Designing a minibinder against the porin OprF

The starting design is an 89-residue helical minibinder that lays its first and fourth helices against OprF, a major outer membrane porin from Bacteroidota. The target sequence may represent just one domain of the protein.

Target: MVLENIFFELDSYELRSESKIELDGLADFLRDNPTVSILIGGHTDNLGQAAYNQSLSENRAKSVYSYLVKGGVDASRLKYKGFGMNQPIADNETEEGRAKNRRTEITIL

Starting design: DDEIEANLLKLAEENFDEQTQRAMRKMMREMRELAERGELRLRSAARTIRRLAKKYGVPRKNLRQVEDFMDTYALYLLAEAELAKRAAQ

Predicted complex (target, then binder):
Amino acid sequence: MVLENIFFELDSYELRSESKIELDGLADFLRDNPTVSILIGGHTDNLGQAAYNQSLSENRAKSVYSYLVKGGVDASRLKYKGFGMNQPIADNETEEGRAKNRRTEITIL
Amino acid sequence: DDEIEANLLKLAEENFDEQTQRAMRKMMREMRELAERGELRLRSAARTIRRLAKKYGVPRKNLRQVEDFMDTYALYLLAEAELAKRAAQ
């Protein structure tokens, strides 16, 4: 784990399984903190094939990136990457854990 | 932007059975129509997705994956709507 991930304070639990509610909060954070740059990380649970999950997570991260750029955030402040199912934060054997793994993570760069 | 939608359509075709794909295409069409009318909102997207999944009969075995897929598609549509909004200014 990268130490910067530990310092993610964009109310990190609000960016997990409910990331669509939290996207406006991310946009506001970036507007309020114009020198901040971020990595947008897409993640899935383990349902489906690894290649499917890799592609879905990349497109999720890219969609968040696109939303922010089109909303006026300078693209030079933003990077995105799909991590597929390879970085679980909870137990994929339960639906509760899988819901937590279906998330977008933000890392301050 | 067309790349994201093309990728998602290909993912749906390659990873879901025919019954589920038919439901997903109907969901995607209606979500796009809502977005074009300014009626797809970030705060209510989850509720809209659940409503459409029920409306179009997404099989229970695929429901979670379809909802997760549609979350990504909704983000794409909202990004497209943001571009259209700025182009009109």

The binder's first helix runs along the target helix bearing Tyr52, Leu56, Asn59 and Lys62. Its fourth helix stretches from the target's Leu47 and Glu95, past Arg60, to Tyr67 and Lys70. All structures and binding outcomes here are computed, and none has been measured. Each variant is built on the best design so far, called the baseline, and compared with it. Edits always refer to binder residues.

The first variant changes isoleucine 4 to histidine and phenylalanine 69 to isoleucine. It is predicted to bind far less strongly than the baseline. Ile4 packs against the target's Lys62 in the baseline, while Phe69 only grazes its Tyr52 and Leu56. The variant has no reliable docked position. Histidine may be too polar for that patch, or Phe69 may support the binder's own fold.

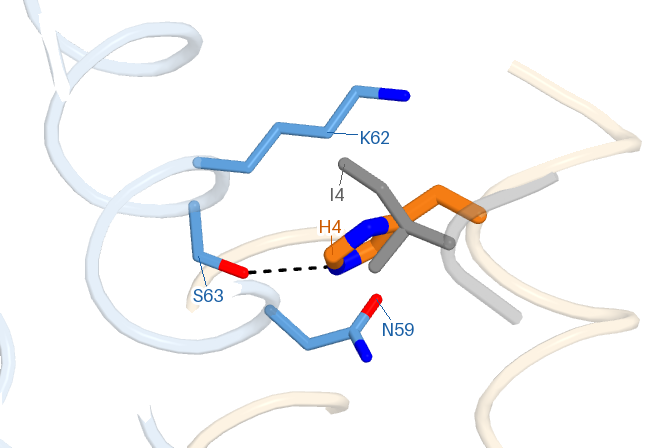
Isoleucine 4 to histidine near the target's Asn59 and Lys62, with the old side chain gray, the new one orange and target residues blue. Here and below, any dashes link polar atoms that lie close in one sampled model; only those that persist from model to model count as bonds in the text.

Next come leucine 11 to methionine, aspartate 68 to glutamine and glutamate 82 to valine. The prediction flags a possible large loss of affinity, and the model cannot place the binder with confidence. In the baseline, Leu11 packs on the target's Tyr52, Ser55 and Leu56, Asp68 forms a salt bridge with its Arg60, and Glu82 rests on its Lys70 and Gly71. Neutral glutamine cannot form that bridge, which is one plausible cause.

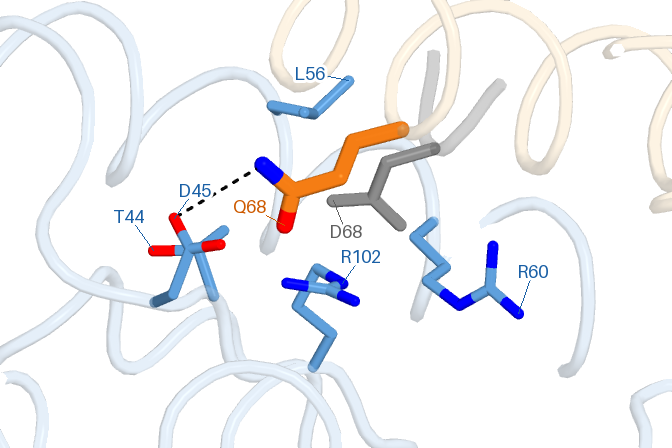
Aspartate 68 to glutamine beside the target's Asp45, Arg60 and Arg102.

With glutamate 3 to glutamine, leucine 11 to isoleucine and glutamate 80 to arginine, the binder is expected to bind much less tightly. No dependable pose emerges. The baseline's Glu3 and Glu80 pair with the target's Lys62 and Lys70, so the edits remove both negative partners and put a positive charge near Lys70. Isoleucine, branched close to the backbone, may also fit the target's Tyr52 and Leu56 less well than leucine.

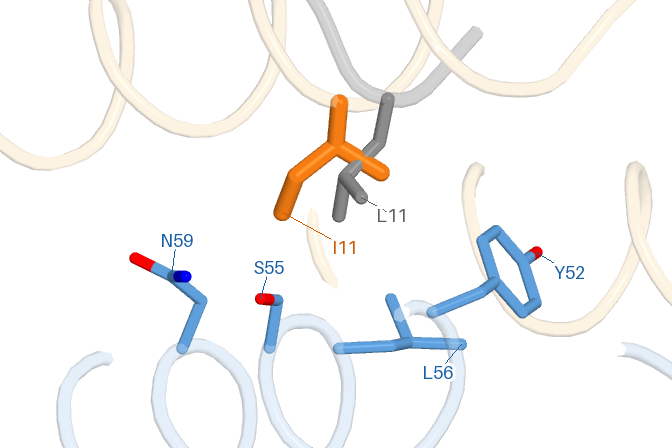
Leucine 11 to isoleucine among the target's Tyr52, Ser55 and Leu56.

Relative to the baseline, alanine 79 to tyrosine with leucine 83 to glutamate seems, in the model, to disfavor complex formation. The pose again becomes uncertain. Ala79 originally lies against the target's Ser66 and Tyr67, and Leu83 against its Lys70. Where a methyl group already reaches the target, an aromatic ring may have no room.

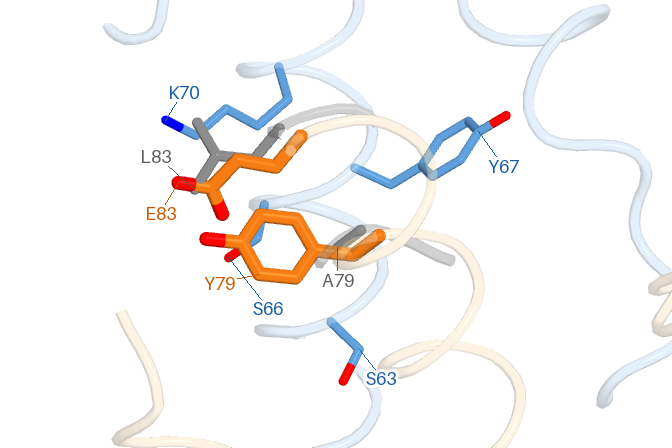
Alanine 79 to tyrosine and leucine 83 to glutamate, with the target's Ser66, Tyr67 and Lys70.

For arginine 64 to glutamine with leucine 83 to glutamate, the computed estimate is that binding strengthens greatly. Position 64 gives up its salt bridge with the target's Glu95 and packs on its Leu47 and Arg102 instead, where a neutral side chain may be more welcome than a positive one. Glu83 keeps the packing on the target's Lys70 and adds a salt bridge to it. Neither edit can be credited alone, but the presence of Glu83 here points to Tyr79 as the previous variant's problem. Both edits enter the baseline.

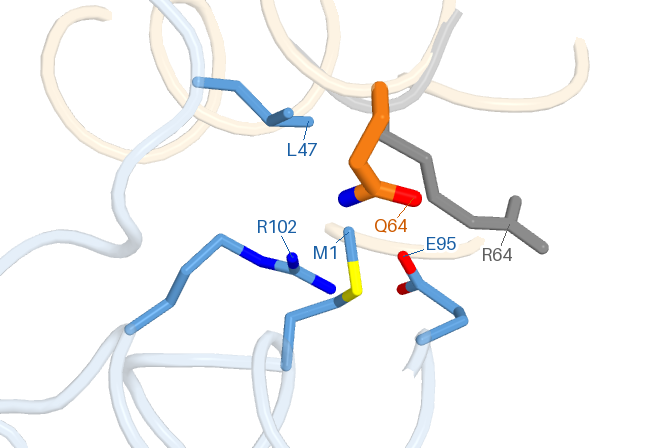
Arginine 64 to glutamine, with the target's Leu47, Glu95 and Arg102.

Consider leucine 8 to phenylalanine with phenylalanine 69 to leucine, a pair predicted to worsen binding sharply. Both original residues only brush the target, Leu8 at Leu56 and Asn59, and Phe69 at Tyr52 and Leu56. Such light contacts do not explain why the variant lacks a credible pose. The edits may disturb packing between the binder's own helices.

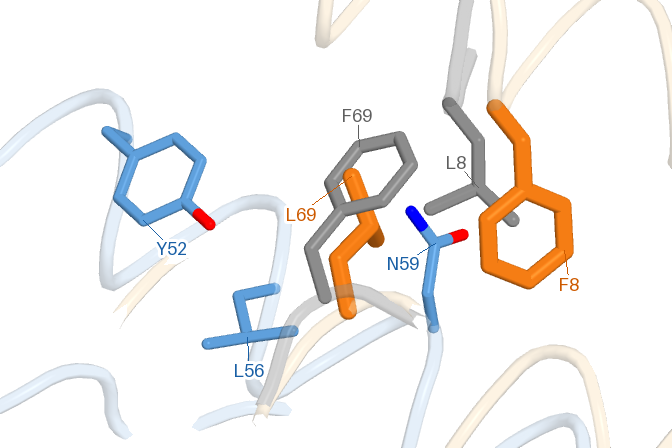
Leucine 8 to phenylalanine and phenylalanine 69 to leucine near the target's Tyr52, Leu56 and Asn59.

The variant carrying glutamate 3 to isoleucine and asparagine 7 to leucine is modelled as binding far less strongly. In the baseline, Glu3 makes a salt bridge with the target's Lys62, and Asn7 a hydrogen bond with its Asn59. Hydrocarbon side chains can make neither, and no firm pose is found. This edge of the site appears to need polar partners.

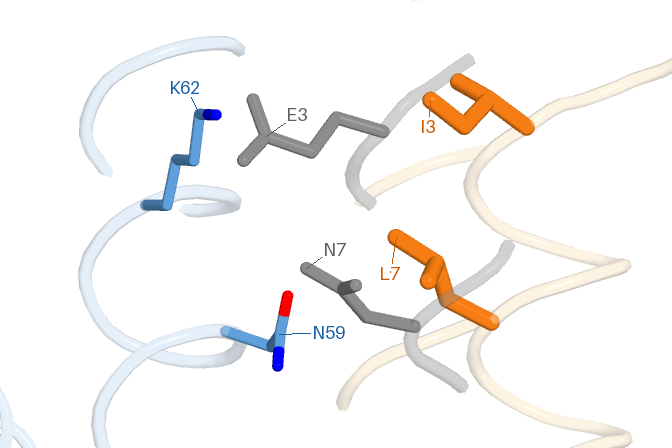
Glutamate 3 to isoleucine and asparagine 7 to leucine, overlaid on the baseline pose beside the target's Asn59 and Lys62.

Arginine 41 to proline with glutamine 65 to methionine registers as a possible gain in predicted affinity. Gln65 packs only on the target's Leu47, whereas the flexible, nonpolar methionine also reaches its Gly48 and Tyr52. Position 41 has no lasting target contact in either form, but the neighboring Leu42 gains a backbone-to-backbone hydrogen bond with the target's Lys20. Proline may help by stiffening this binder loop, although the two effects cannot be separated. Both edits are carried forward.

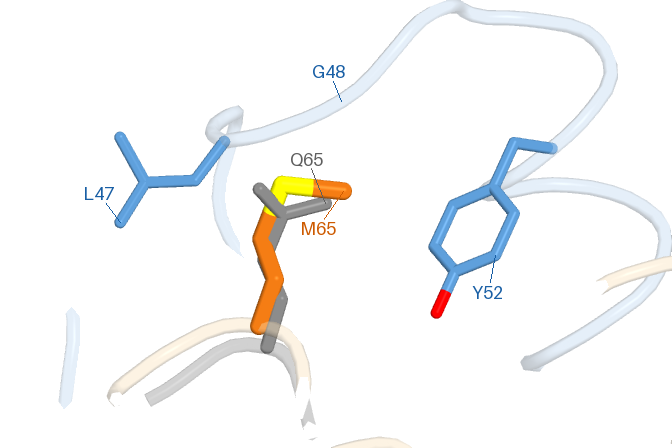
Glutamine 65 to methionine against the target's Leu47, Gly48 and Tyr52.

With glutamine 19 to glutamate, aspartate 71 to glutamine and alanine 74 to histidine, the binder is expected to bind more tightly. Asp71 hardly reaches the target's Arg60, while the longer, neutral Gln71 packs on its Glu18 and hydrogen bonds to both that residue's side chain and backbone. His74 just grazes the same glutamate, and position 19 makes no steady contact. Gln71 is the likeliest contributor, since an amide can donate hydrogen bonds where a carboxylate would be repelled. Elsewhere, the binder's Gln64 gains a hydrogen bond to the target's Arg98. All three edits join the baseline.

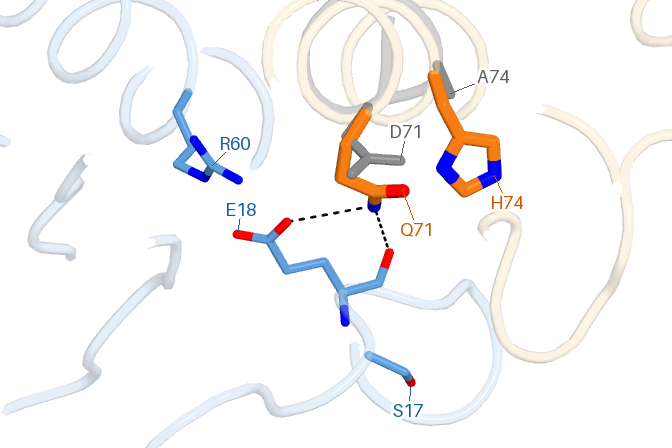
Aspartate 71 to glutamine and alanine 74 to histidine, with the target's Ser17, Glu18 and Arg60.

Isoleucine 4 to phenylalanine with leucine 78 to lysine appears in the prediction to disfavor the complex strongly. Phe4 still touches the target's Asn59 and Lys62, but Lys78 keeps only Tyr67, losing the leucine's contact with the target's Lys20. The binder shifts, and its Glu3 salt bridge, Asn7 hydrogen bond and Leu42 backbone bond to Lys20 all disappear. Either the bulkier ring or repulsion between the lysines could be responsible.

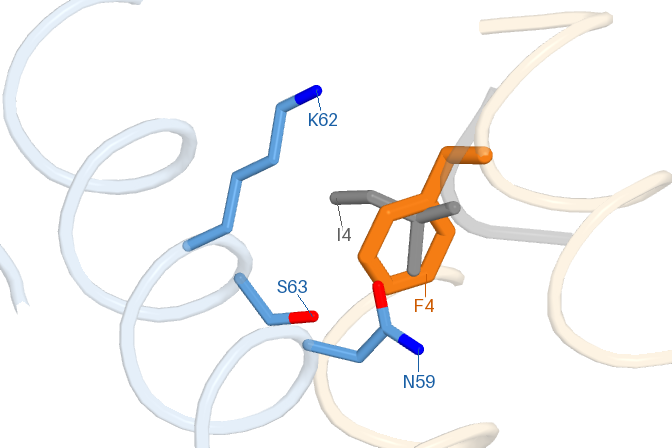
Isoleucine 4 to phenylalanine beside the target's Asn59, Lys62 and Ser63.

For leucine 78 to phenylalanine with glutamate 82 to valine, the expectation is that binding weakens greatly. Phe78 adds the target's Ser19 to the existing contacts with Lys20 and Tyr67, while Val82 keeps the target's Tyr67 and Lys70 but loses Gly71. Farther away, the binder's Ile4 and Leu8 come off the target's Asn59. The larger ring may nudge the binder out of place, and valine removes a negative charge near the target's lysines.

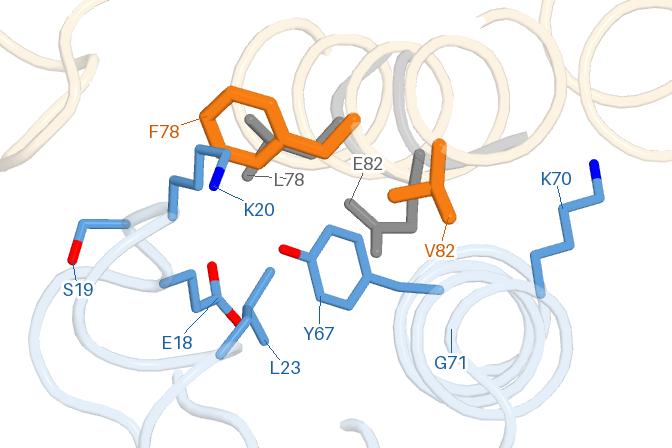
Leucine 78 to phenylalanine and glutamate 82 to valine, with the target's Ser19, Lys20, Tyr67, Lys70 and Gly71.

Take arginine 43 to histidine with arginine 86 to alanine, which leaves predicted binding about the same. His43 packs on the target's Ile21 as the arginine does. Ala86 loses the hydrogen bond to the backbone of the target's Lys70 and the packing on its Gly71, so these peripheral contacts seem to matter little. The baseline stays as it is.

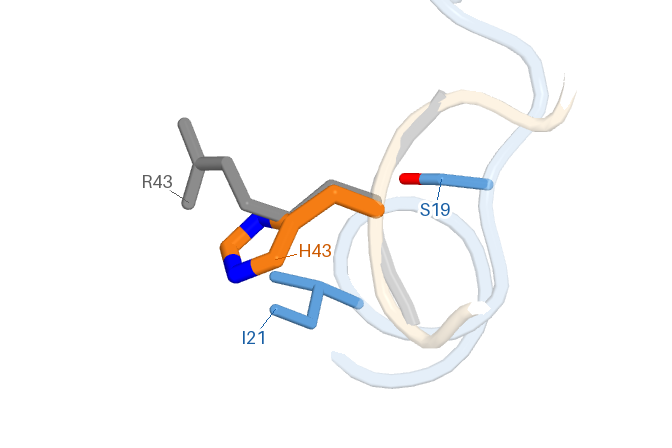
Arginine 43 to histidine near the target's Ser19 and Ile21.

The variant combining aspartate 68 to glutamine, threonine 72 to tyrosine and alanine 79 to lysine is computed to bind far less strongly. It has no trustworthy pose. The baseline's Thr72 nestles against the target's Leu56, Asn59 and Arg60, and Ala79 against its Ser66 and Tyr67, so larger residues probably crowd both sites. Gln68 would relieve the aspartate's like-charge approach to the target's Asp45, but it again forfeits the Arg60 salt bridge.

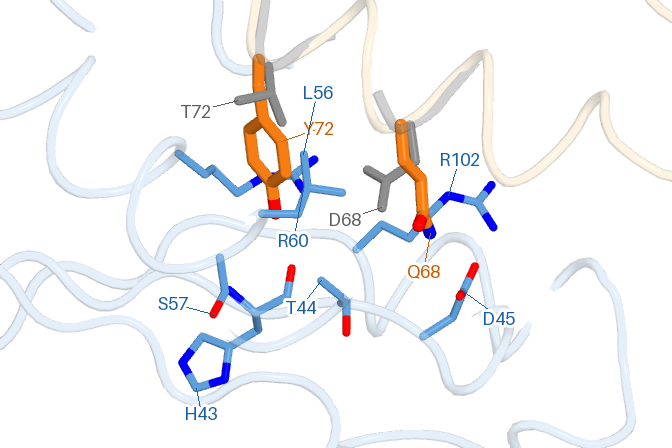
Threonine 72 to tyrosine and aspartate 68 to glutamine, overlaid on the baseline pose with the target's Asp45, Leu56, Arg60 and Arg102.

Asparagine 15 to aspartate, arginine 43 to glutamine and leucine 75 to serine together signal a possible steep drop in predicted affinity. The original residues pack on the target's Tyr52, its Ile21, and its Glu18 and Val64, respectively, and the variant cannot be docked with confidence. Small, polar serine plausibly leaves a gap over Val64, though the other edits may contribute.

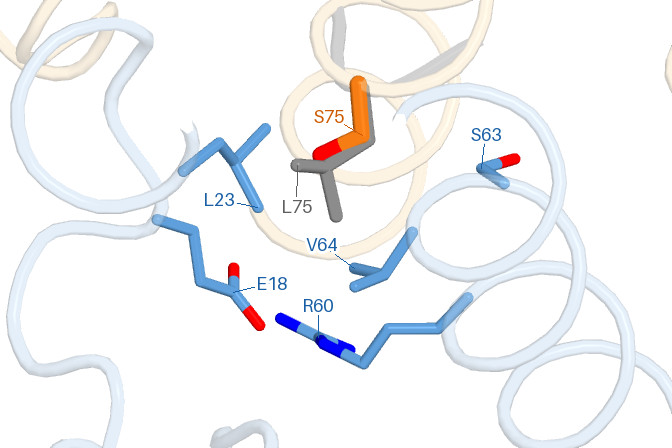
Leucine 75 to serine, overlaid on the baseline pose near the target's Glu18, Leu23 and Val64.

With leucine 8 to glutamate, leucine 75 to isoleucine and glutamate 83 to glutamine, the binder is expected to bind less tightly. Glu8 nearly loses the leucine's contact with the target's Asn59, and the binder's Asn7 no longer hydrogen bonds there. Ile75 retains the target's Glu18 and Val64 and adds Ser63. Gln83 trades the salt bridge with the target's Lys70 for a hydrogen bond. The weakened polar contacts are a reasonable explanation.

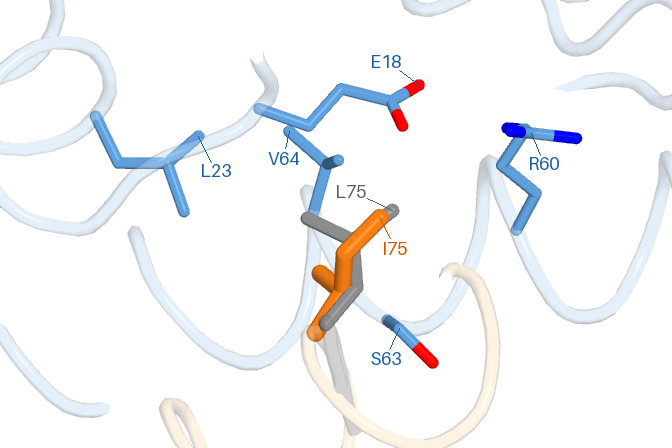
Leucine 75 to isoleucine among the target's Glu18, Ser63 and Val64.

Relative to the baseline, leucine 42 to phenylalanine, glutamine 64 to asparagine and glutamate 82 to arginine are predicted to disfavor complex formation. Phe42 preserves the packing and backbone bonds with the target's Lys20 and Ile21. The shorter Asn64 hydrogen bonds to the target's Glu95 but loses Leu47 and Arg98. Arg82 packs much as glutamate does, yet brings a positive charge close to the target's Lys20. Lost reach and charge repulsion may both play a part.

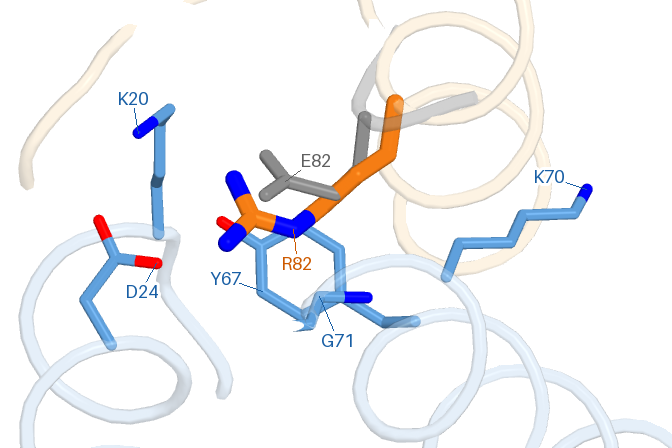
Glutamate 82 to arginine, with the target's Lys20, Tyr67, Lys70 and Gly71.

The best design overall is therefore the baseline carrying Glu19, Pro41, Gln64, Met65, Gln71, His74 and Glu83. Its interface is modelled with confidence, and it is predicted to bind far better than the starting design.

Final design: DDEIEANLLKLAEENFDEETQRAMRKMMREMRELAERGELPLRSAARTIRRLAKKYGVPRKNLQMVEDFMQTYHLYLLAEAEEAKRAAQ

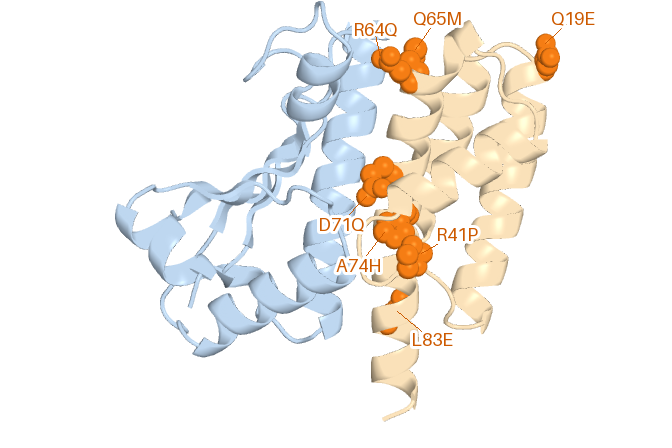
The final complex, with the target pale blue, the binder pale orange and side chains that differ from the start as orange spheres.

Because the edits come in groups, the lessons for single positions are inferences. The predictions favor a binder whose fourth helix carries most of the interface, with acidic Asp68 facing the target's Arg60, and Glu82 and Glu83 near its Lys70. They favor neutral amides with enough reach at positions 64 and 71, toward the target's Arg98 and Glu18, and a flexible nonpolar residue at 65, over its Leu47 and Tyr52. Binder positions 72 and 79 appear to need small side chains, and 75 and 78 aliphatic ones such as leucine.

On the binder's first helix, the predictions favor Glu3 and Asn7 as polar partners for the target's Lys62 and Asn59, with Ile4, Leu8 and Leu11 supplying the packing. They also favor a binder loop that pairs its backbone at position 42 with the target's Lys20 and Ile21, while the side chains at 43 and 86 look more forgiving. The changes to avoid are added bulk at snug sites, positive charges near the target's lysines, removal of their acidic partners, and replacement of the binder's Phe69, however little of the target it touches.